The binder covers a mostly helical surface of GTP pyrophosphokinase, where exposed hydrophobic side chains lie among histidines and charged residues. It is an 80-residue minibinder that meets this surface with its first and third helices and adjoining loops. All structures and effects on binding described here are computed from predicted models of the interface; none is measured.

Target sequence: MTQNKVELAEKLSKESHQGQKYGPHDYFDYHIKGVVNSLIEHQFSEIYIITALLHDSVEDTPLTLDKIESIFGKEVRDAVDALTKRETETREEYLIRCSLNPIARVVKLHDAAFNAHNSHKENNQSRVDYYLQTMLAVSTAQDRLG

Starting binder: MRRRIPEREFFEFLEAIEKQLQNPDASPEELEELLDEIDDFMDRYMPESPGEDDDPNSFLYKALMYAKELVERKLRRLRR

In silico complex, binder last:
Amino acid sequence: MTQNKVELAEKLSKESHQGQKYGPHDYFDYHIKGVVNSLIEHQFSEIYIITALLHDSVEDTPLTLDKIESIFGKEVRDAVDALTKRETETREEYLIRCSLNPIARVVKLHDAAFNAHNSHKENNQSRVDYYLQTMLAVSTAQDRLG
Amino acid sequence: MRRRIPEREFFEFLEAIEKQLQNPDASPEELEELLDEIDDFMDRYMPESPGEDDDPNSFLYKALMYAKELVERKLRRLRR
Repeated sequence: MTQNKVELAEKLSKESHQGQKYGPHDYFDYHIKGVVNSLIEHQFSEIYIITALLHDSVEDTPLTLDKIESIFGKEVRDAVDALTKRETETREEYLIRCSLNPIARVVKLHDAAFNAHNSHKENNQSRVDYYLQTMLAVSTAQDRLG
Repeated sequence: MRRRIPEREFFEFLEAIEKQLQNPDASPEELEELLDEIDDFMDRYMPESPGEDDDPNSFLYKALMYAKELVERKLRRLRR
């Protein structure tokens, strides 16, 4: 069953992001898979992989949290929700909420690292700084609440 | 072969970096000590070839390198 759920998440993510780009690259093949491969290399379990495959899907596509829950369960749904910024949140409020979910926190760390690296390759130092601040905020947000 | 960066220590270094960047009373000596500790940590986990764009281990290593640069910039400002 577990292999089927990862394959299904891959299919849904690829369909959801069809036609989207990350710079000159296909969004799914480059950005989503880049984050997923980072998690795999760091030996994160299937639930992190599924979450990363879906982490931009609700924000950017018609895929809903209810559908994610029905297929992948509440733990995945809650992690994807934590990774989905709400229009009413400041960036700081979003990053705090993201950091409170232990799966979302890890996925966001790897996502920000991927984006920082790609910004560095493009010689865009202000975006490198932006994503480094994202990584720092996510890693320390729980301490700021206490 | 252990190339995986231990996440707990990685988070601790990110926290230490943020604390020093936000500290208006940070001294050059404190920043130098932090940089030395980060360098020792990175030497233990440096990929042999931080190679191609799709090397997933290199993203976290490179992100820590970029965060270290923020501390280096602050150190340079304090020593002007």

Each mutant is built on, and compared with, the incumbent, the best design up to that point. Swaps are always in the binder.

## Mutant 1: Asn57Met

Asn57Met, in the third helix, is predicted to be helpful. Asparagine only grazes the target's Glu41 and His42, whereas methionine packs against both. Its longer, flexible, nonpolar side chain probably spans a gap that the short amide leaves open. This mutant becomes the incumbent.

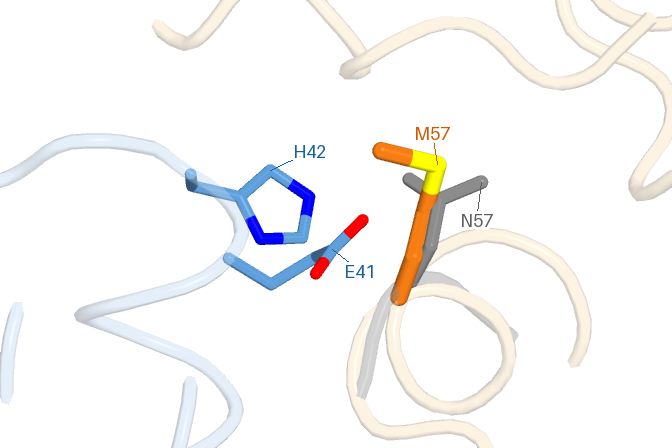
Asn57Met beside target Glu41 and His42, with the old side chain in gray, the new one in orange and target residues in blue. The close-ups each come from a single predicted structure, whose polar contacts are dashed; the text follows the consensus of the predictions, so the two can differ.

## Mutant 2: Glu7Ser

With Glu7Ser, in the first helix, the modelled interface deteriorates. Glutamate rests against the target's Phe44, and the serine mutant cannot be placed reliably on the target. Serine may be too short to maintain that contact. Glu7 stays.

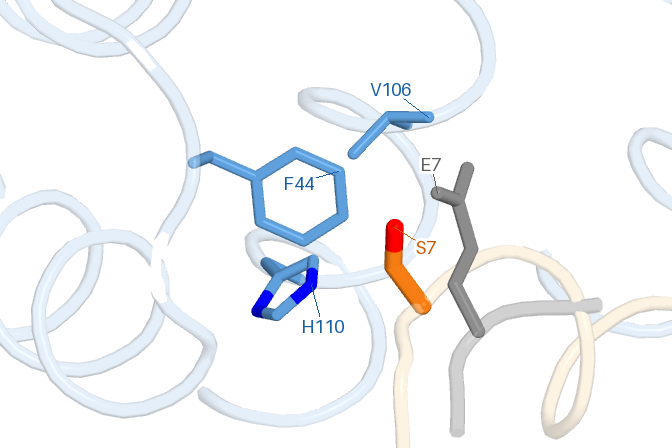
Glu7Ser laid onto the earlier design's pose, with target Phe44, Val106 and His110.

## Mutant 3: Ile17Val

Ile17Val is expected to reduce affinity sharply. Isoleucine, in the first helix, packs against the target's Leu136; with valine, the binder's position becomes uncertain. Removing a single carbon may leave this hydrophobic contact underfilled, and the swap is dropped.

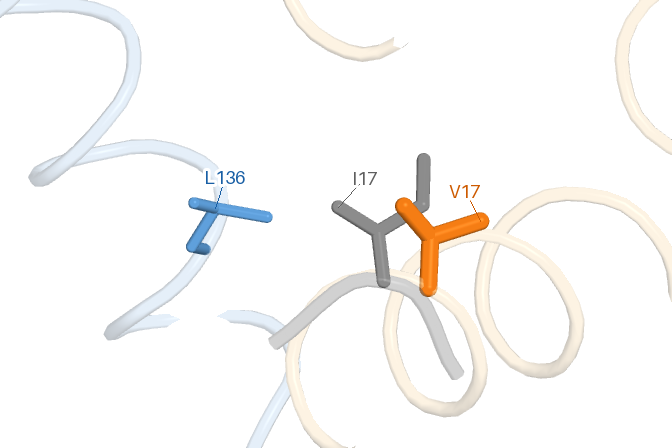
Ile17Val laid onto the earlier design's pose, next to target Leu136.

## Mutant 4: Glu7Ile

The predicted effect of Glu7Ile is strongly negative. A hydrophobic residue might seem a natural partner for the target's Phe44, yet replacing the glutamate that lies against it leaves no trustworthy binding arrangement. Greater hydrophobicity is apparently not enough here, and the incumbent stands.

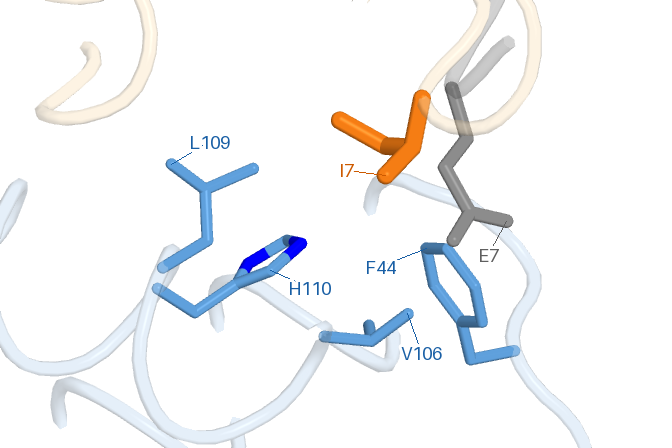
Glu7Ile with target Phe44, Val106, Leu109 and His110.

## Mutant 5: Ile5Tyr

Computed binding goes down with Ile5Tyr, in the loop preceding the first helix. Isoleucine just brushes the target's His42, and the tyrosine mutant has no well-defined placement. The ring may be awkward to accommodate, though so light an original contact explains little. Ile5 is retained.

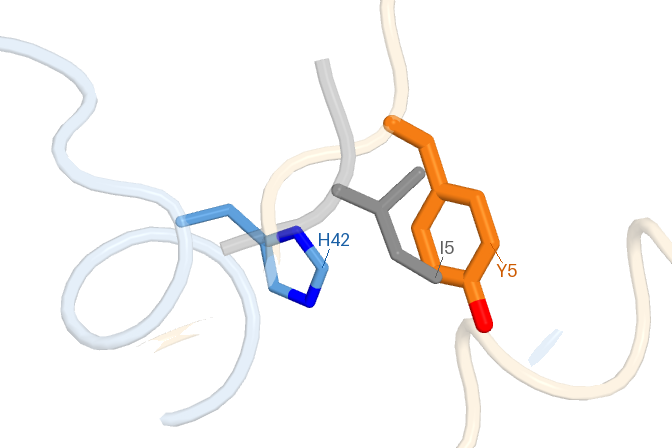
Ile5Tyr beside target His42.

## Mutant 6: Glu7Leu

Glu7Leu is predicted to be very harmful. Again the glutamate against the target's Phe44 is replaced, and again the docking is unreliable. Leucine lacks isoleucine's branch next to the backbone, so that branch is unlikely to be the common problem. The swap is discarded.

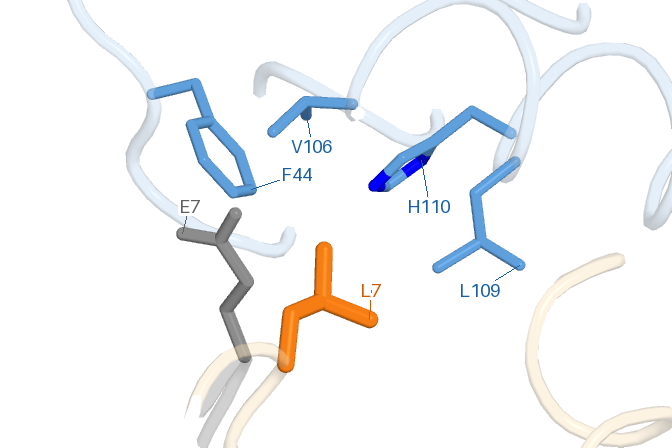
Glu7Leu among target Phe44, Val106, Leu109 and His110.

## Mutant 7: Glu18Ile

The modelled interface deteriorates with Glu18Ile, in the first helix. Isoleucine keeps glutamate's contact with the target's Leu136 and adds Gln133. Elsewhere, binder Glu15 reaches Leu136, Leu70 reaches Asp129, and Glu69 hydrogen-bonds to His120.

However, binder Glu7 leaves Phe44, Leu14 leaves Leu136, and the Pro56 backbone loses its hydrogen bond to target Ser38. These losses seem to outweigh the gains, so Glu18 remains.

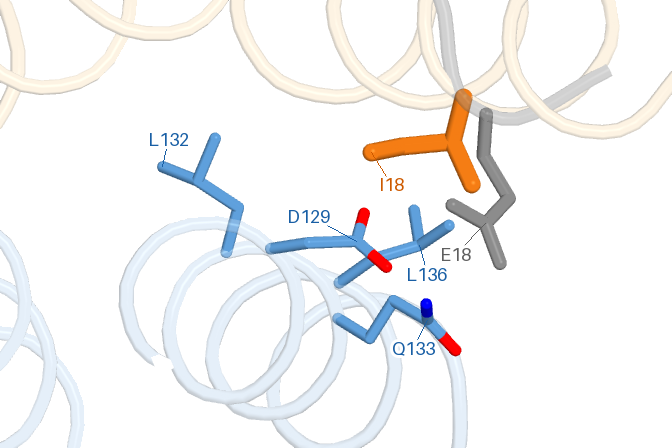
Glu18Ile, with the old binder laid onto the new pose, near target Asp129, Leu132, Gln133 and Leu136.

## Mutant 8: Glu7Lys

For Glu7Lys, computed binding falls steeply. Lysine offers a long chain that could in principle lie against the target's Phe44 as glutamate does, but it reverses the charge, and no dependable complex emerges. Length alone does not appear to suffice. The incumbent is unchanged.

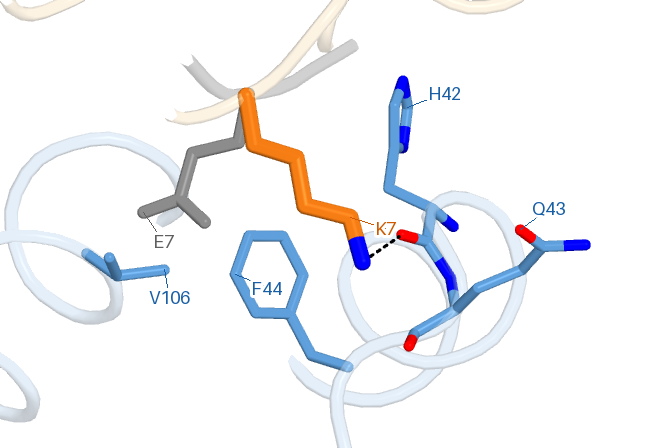
Glu7Lys with target His42, Gln43, Phe44 and Val106.

## Mutant 9: Glu15Asp

Glu15Asp is expected to cause a large loss of affinity. Glutamate, in the first helix, packs against the target's Thr140, while the aspartate mutant's placement is doubtful. The charge is preserved, so the cost may come from shorter reach or from aspartate's weaker tendency to form helices. Glu15 is kept.

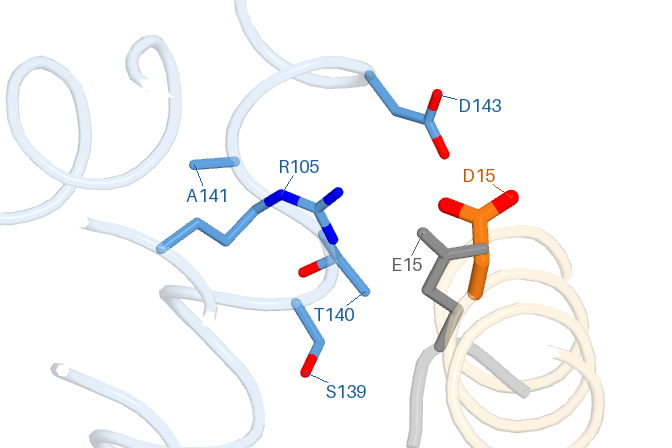
Glu15Asp near target Arg105, Ser139, Thr140, Ala141 and Asp143.

## Mutant 10: Arg2Lys + Leu60Ala

Arg2Lys + Leu60Ala has a strongly negative predicted effect. Arg2, in the opening loop, scarcely meets the target's Glu41, whereas Leu60, in the third helix, nestles against His42, Leu109 and His110. The mutant yields no convincing complex. A cavity left by alanine is a plausible cause, but the swaps are not separated, and neither is carried forward.

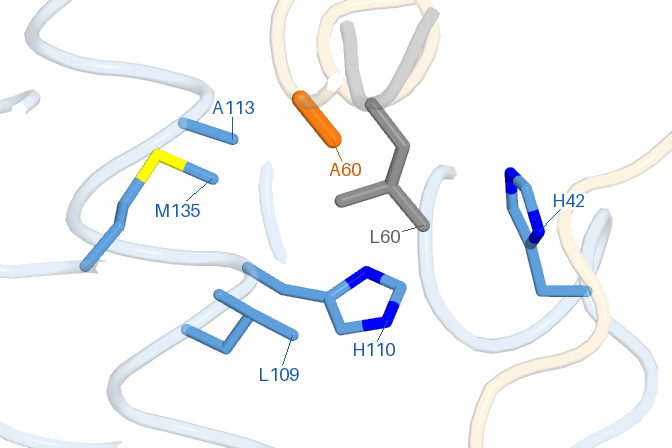
Leu60Ala with target His42, Leu109, His110, Ala113 and Met135.

## Mutant 11: Glu7Asp + Leu60Met

With Glu7Asp + Leu60Met, the modelled interface deteriorates badly. Aspartate shortens the side chain facing the target's Phe44, and methionine replaces the branched leucine against His42, Leu109 and His110 with a linear chain. Although both swaps are conservative, the binder can no longer be positioned with confidence. Either or both could be responsible, and both are dropped.

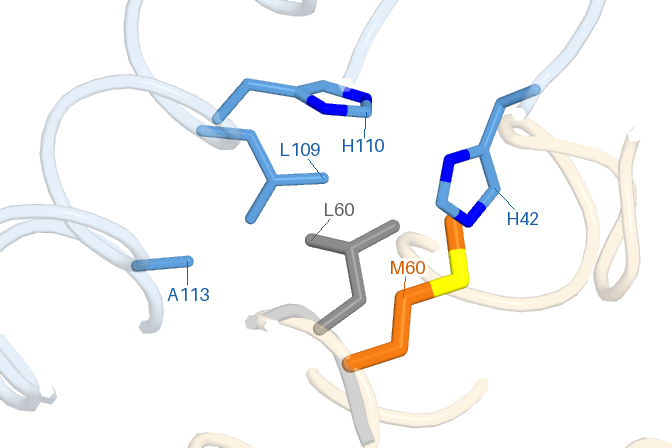
Leu60Met laid onto the earlier design's pose, with target His42, Leu109, His110 and Ala113.

## Mutant 12: Leu14Met + Tyr66Leu

Leu14Met + Tyr66Leu is expected to enhance affinity greatly. In the first helix, Met14 keeps leucine's contacts with the target's Met135 and Leu136 but gives up Ser139. In the third, Tyr66 packs against target Ala116, His117, His120, Val128 and Leu132 and hydrogen-bonds to His117; the smaller leucine holds on to His120 and Leu132.

Elsewhere, binder Arg4 gains a hydrogen bond to target Gln43, and Asp54 both packs against and hydrogen-bonds to Tyr30, while Phe10 loses Met135. The swapped residues themselves touch less of the target, so the benefit may come from better seating of the whole binder. Neither swap can be credited alone, and both enter the new incumbent.

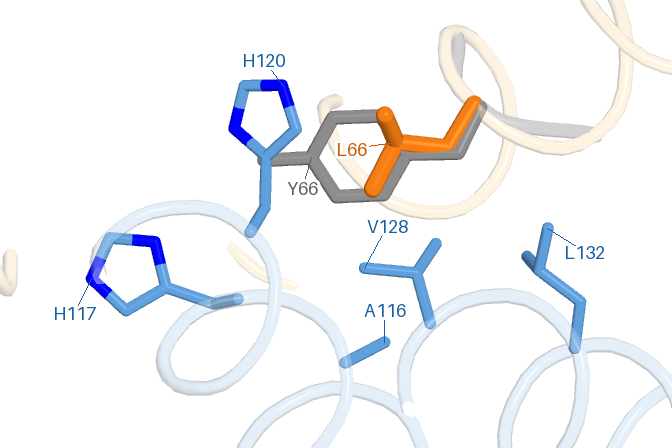
Tyr66Leu with target Ala116, His117, His120, Val128 and Leu132.

## Mutant 13: Phe10Tyr

Computed binding goes up with Phe10Tyr, in the first helix. Phenylalanine packs against the target's Leu109; tyrosine keeps that contact and recovers Met135. The hydroxyl has no evident hydrogen-bond partner on the target, so the gain probably reflects the longer side chain's fit on this hydrophobic patch. The mutant becomes the incumbent.

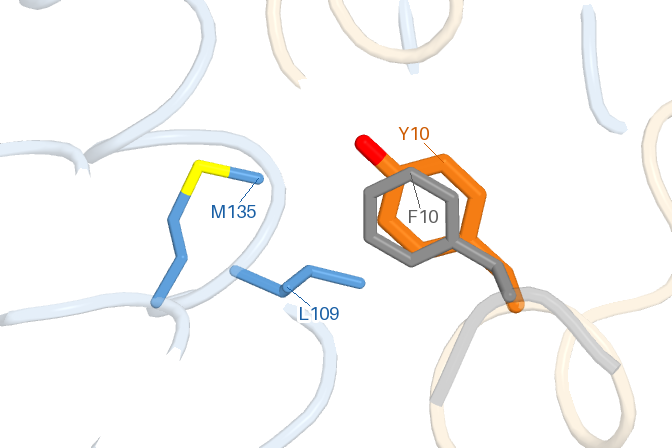
Phe10Tyr against target Leu109 and Met135.

## Mutant 14: Glu18Arg + Leu70Lys

Glu18Arg + Leu70Lys is predicted to be harmless, though no real gain. Arg18 keeps glutamate's contact with the target's Thr140 but loses Leu136. In the third helix, Leu70 packs against target Leu132, whereas lysine finds no lasting partner.

The binder also shifts. Its Tyr10 leaves Leu109 and Met135 to pack against and hydrogen-bond with Ser139, its Met14 leaves Met135, and its Glu7 hydrogen-bonds to His42. New polar contacts may offset the lost hydrophobic packing. The incumbent is retained.

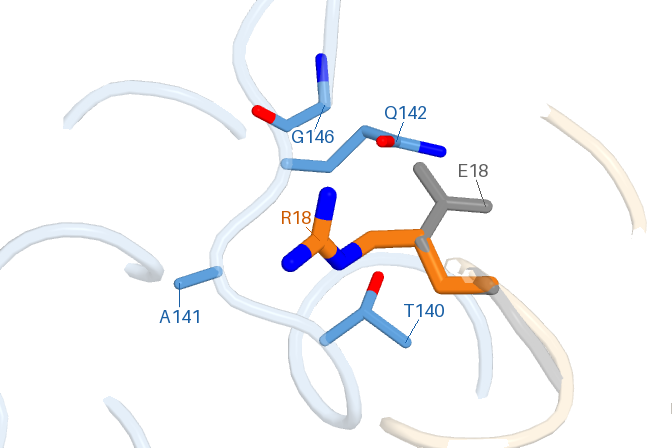
Glu18Arg, with the old binder laid onto the new pose, near target Thr140, Ala141, Gln142 and Gly146.

## Mutant 15: Arg4Lys

Arg4Lys, in the opening loop, leaves computed binding essentially unchanged. Lysine packs against the target's His42 and Gln43 as arginine does, but lacks the hydrogen bond to Gln43. Binder Lys62 also loses its packing and hydrogen bond with target His120. These interactions appear dispensable here, but without an advantage the swap is not adopted.

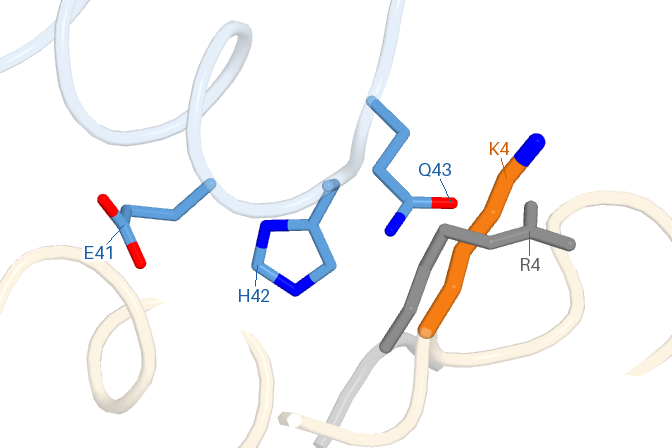
Arg4Lys beside target Glu41, His42 and Gln43.

## Mutant 16: Leu60Ile

Leu60Ile is predicted to be highly harmful. Isoleucine touches the same target residues as leucine: His42, Leu109 and His110. Elsewhere, binder Arg4 gains a hydrogen bond to the His42 backbone but stops packing against Gln43, Asp53 leaves Lys121, and Asp54 loses its hydrogen bond to His117.

Moving the branch closer to the backbone may alter how the third helix sits. A requirement for leucine's particular shape would also fit the paired mutants containing alanine or methionine here. Leu60 stays.

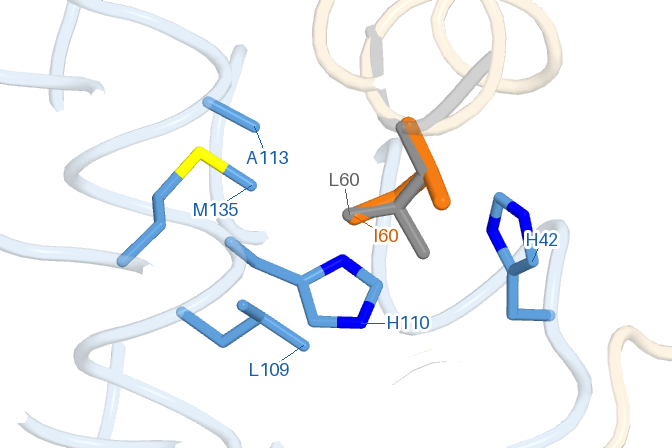
Leu60Ile with target His42, Leu109, His110, Ala113 and Met135.

## The final design

The best design overall is mutant 13, carrying Phe10Tyr + Leu14Met + Asn57Met + Tyr66Leu. Its interface is modelled with confidence, and its predicted binding is far better than that of the starting design.

Final binder: MRRRIPEREYFEFMEAIEKQLQNPDASPEELEELLDEIDDFMDRYMPESPGEDDDPMSFLYKALMLAKELVERKLRRLRR

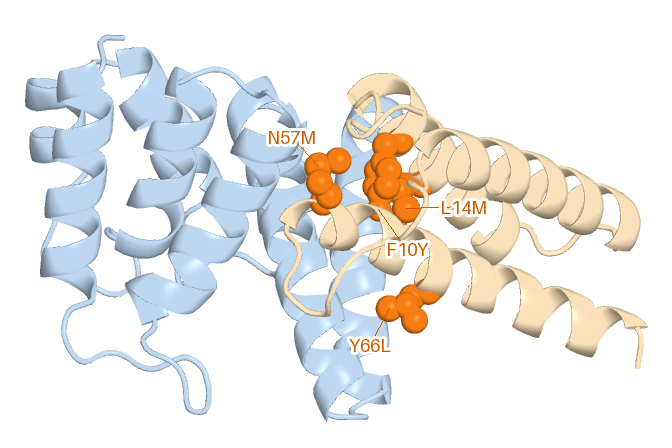
The whole final complex, with the target in pale blue, the binder in pale orange and side chains that differ from the start as orange spheres.

## What the target wants

The predictions favor closely fitted nonpolar side chains over the target's Leu109, Met135 and Leu136. The binder's first helix supplies these through Tyr10, Phe11, Met14 and Ile17. In the third helix, the models favor methionine at 57 against target Glu41 and His42, and leucine at 60 against His42, Leu109 and His110. Leucine at 66, by target His120 and Leu132, is supported only together with Met14. Binder Phe59 and Ala63 complete the packing around target Ala113, though neither is varied.

Among polar residues, the predictions favor keeping binder Glu7 by target Phe44, where every replacement fares worse for reasons the contacts leave unclear, and Glu15 by Thr140. Binder position 4 accepts arginine or lysine. The final model also has untested salt bridges from binder Asp54 to target Lys121 and from Arg73 to Asp129.

The predictions argue against shortening binder residues 15 or 17, placing tyrosine at 5, or placing isoleucine at 18 or 60. On this surface they reward precise side-chain shape more than added hydrophobicity or extra contacts, and even conservative swaps can be costly.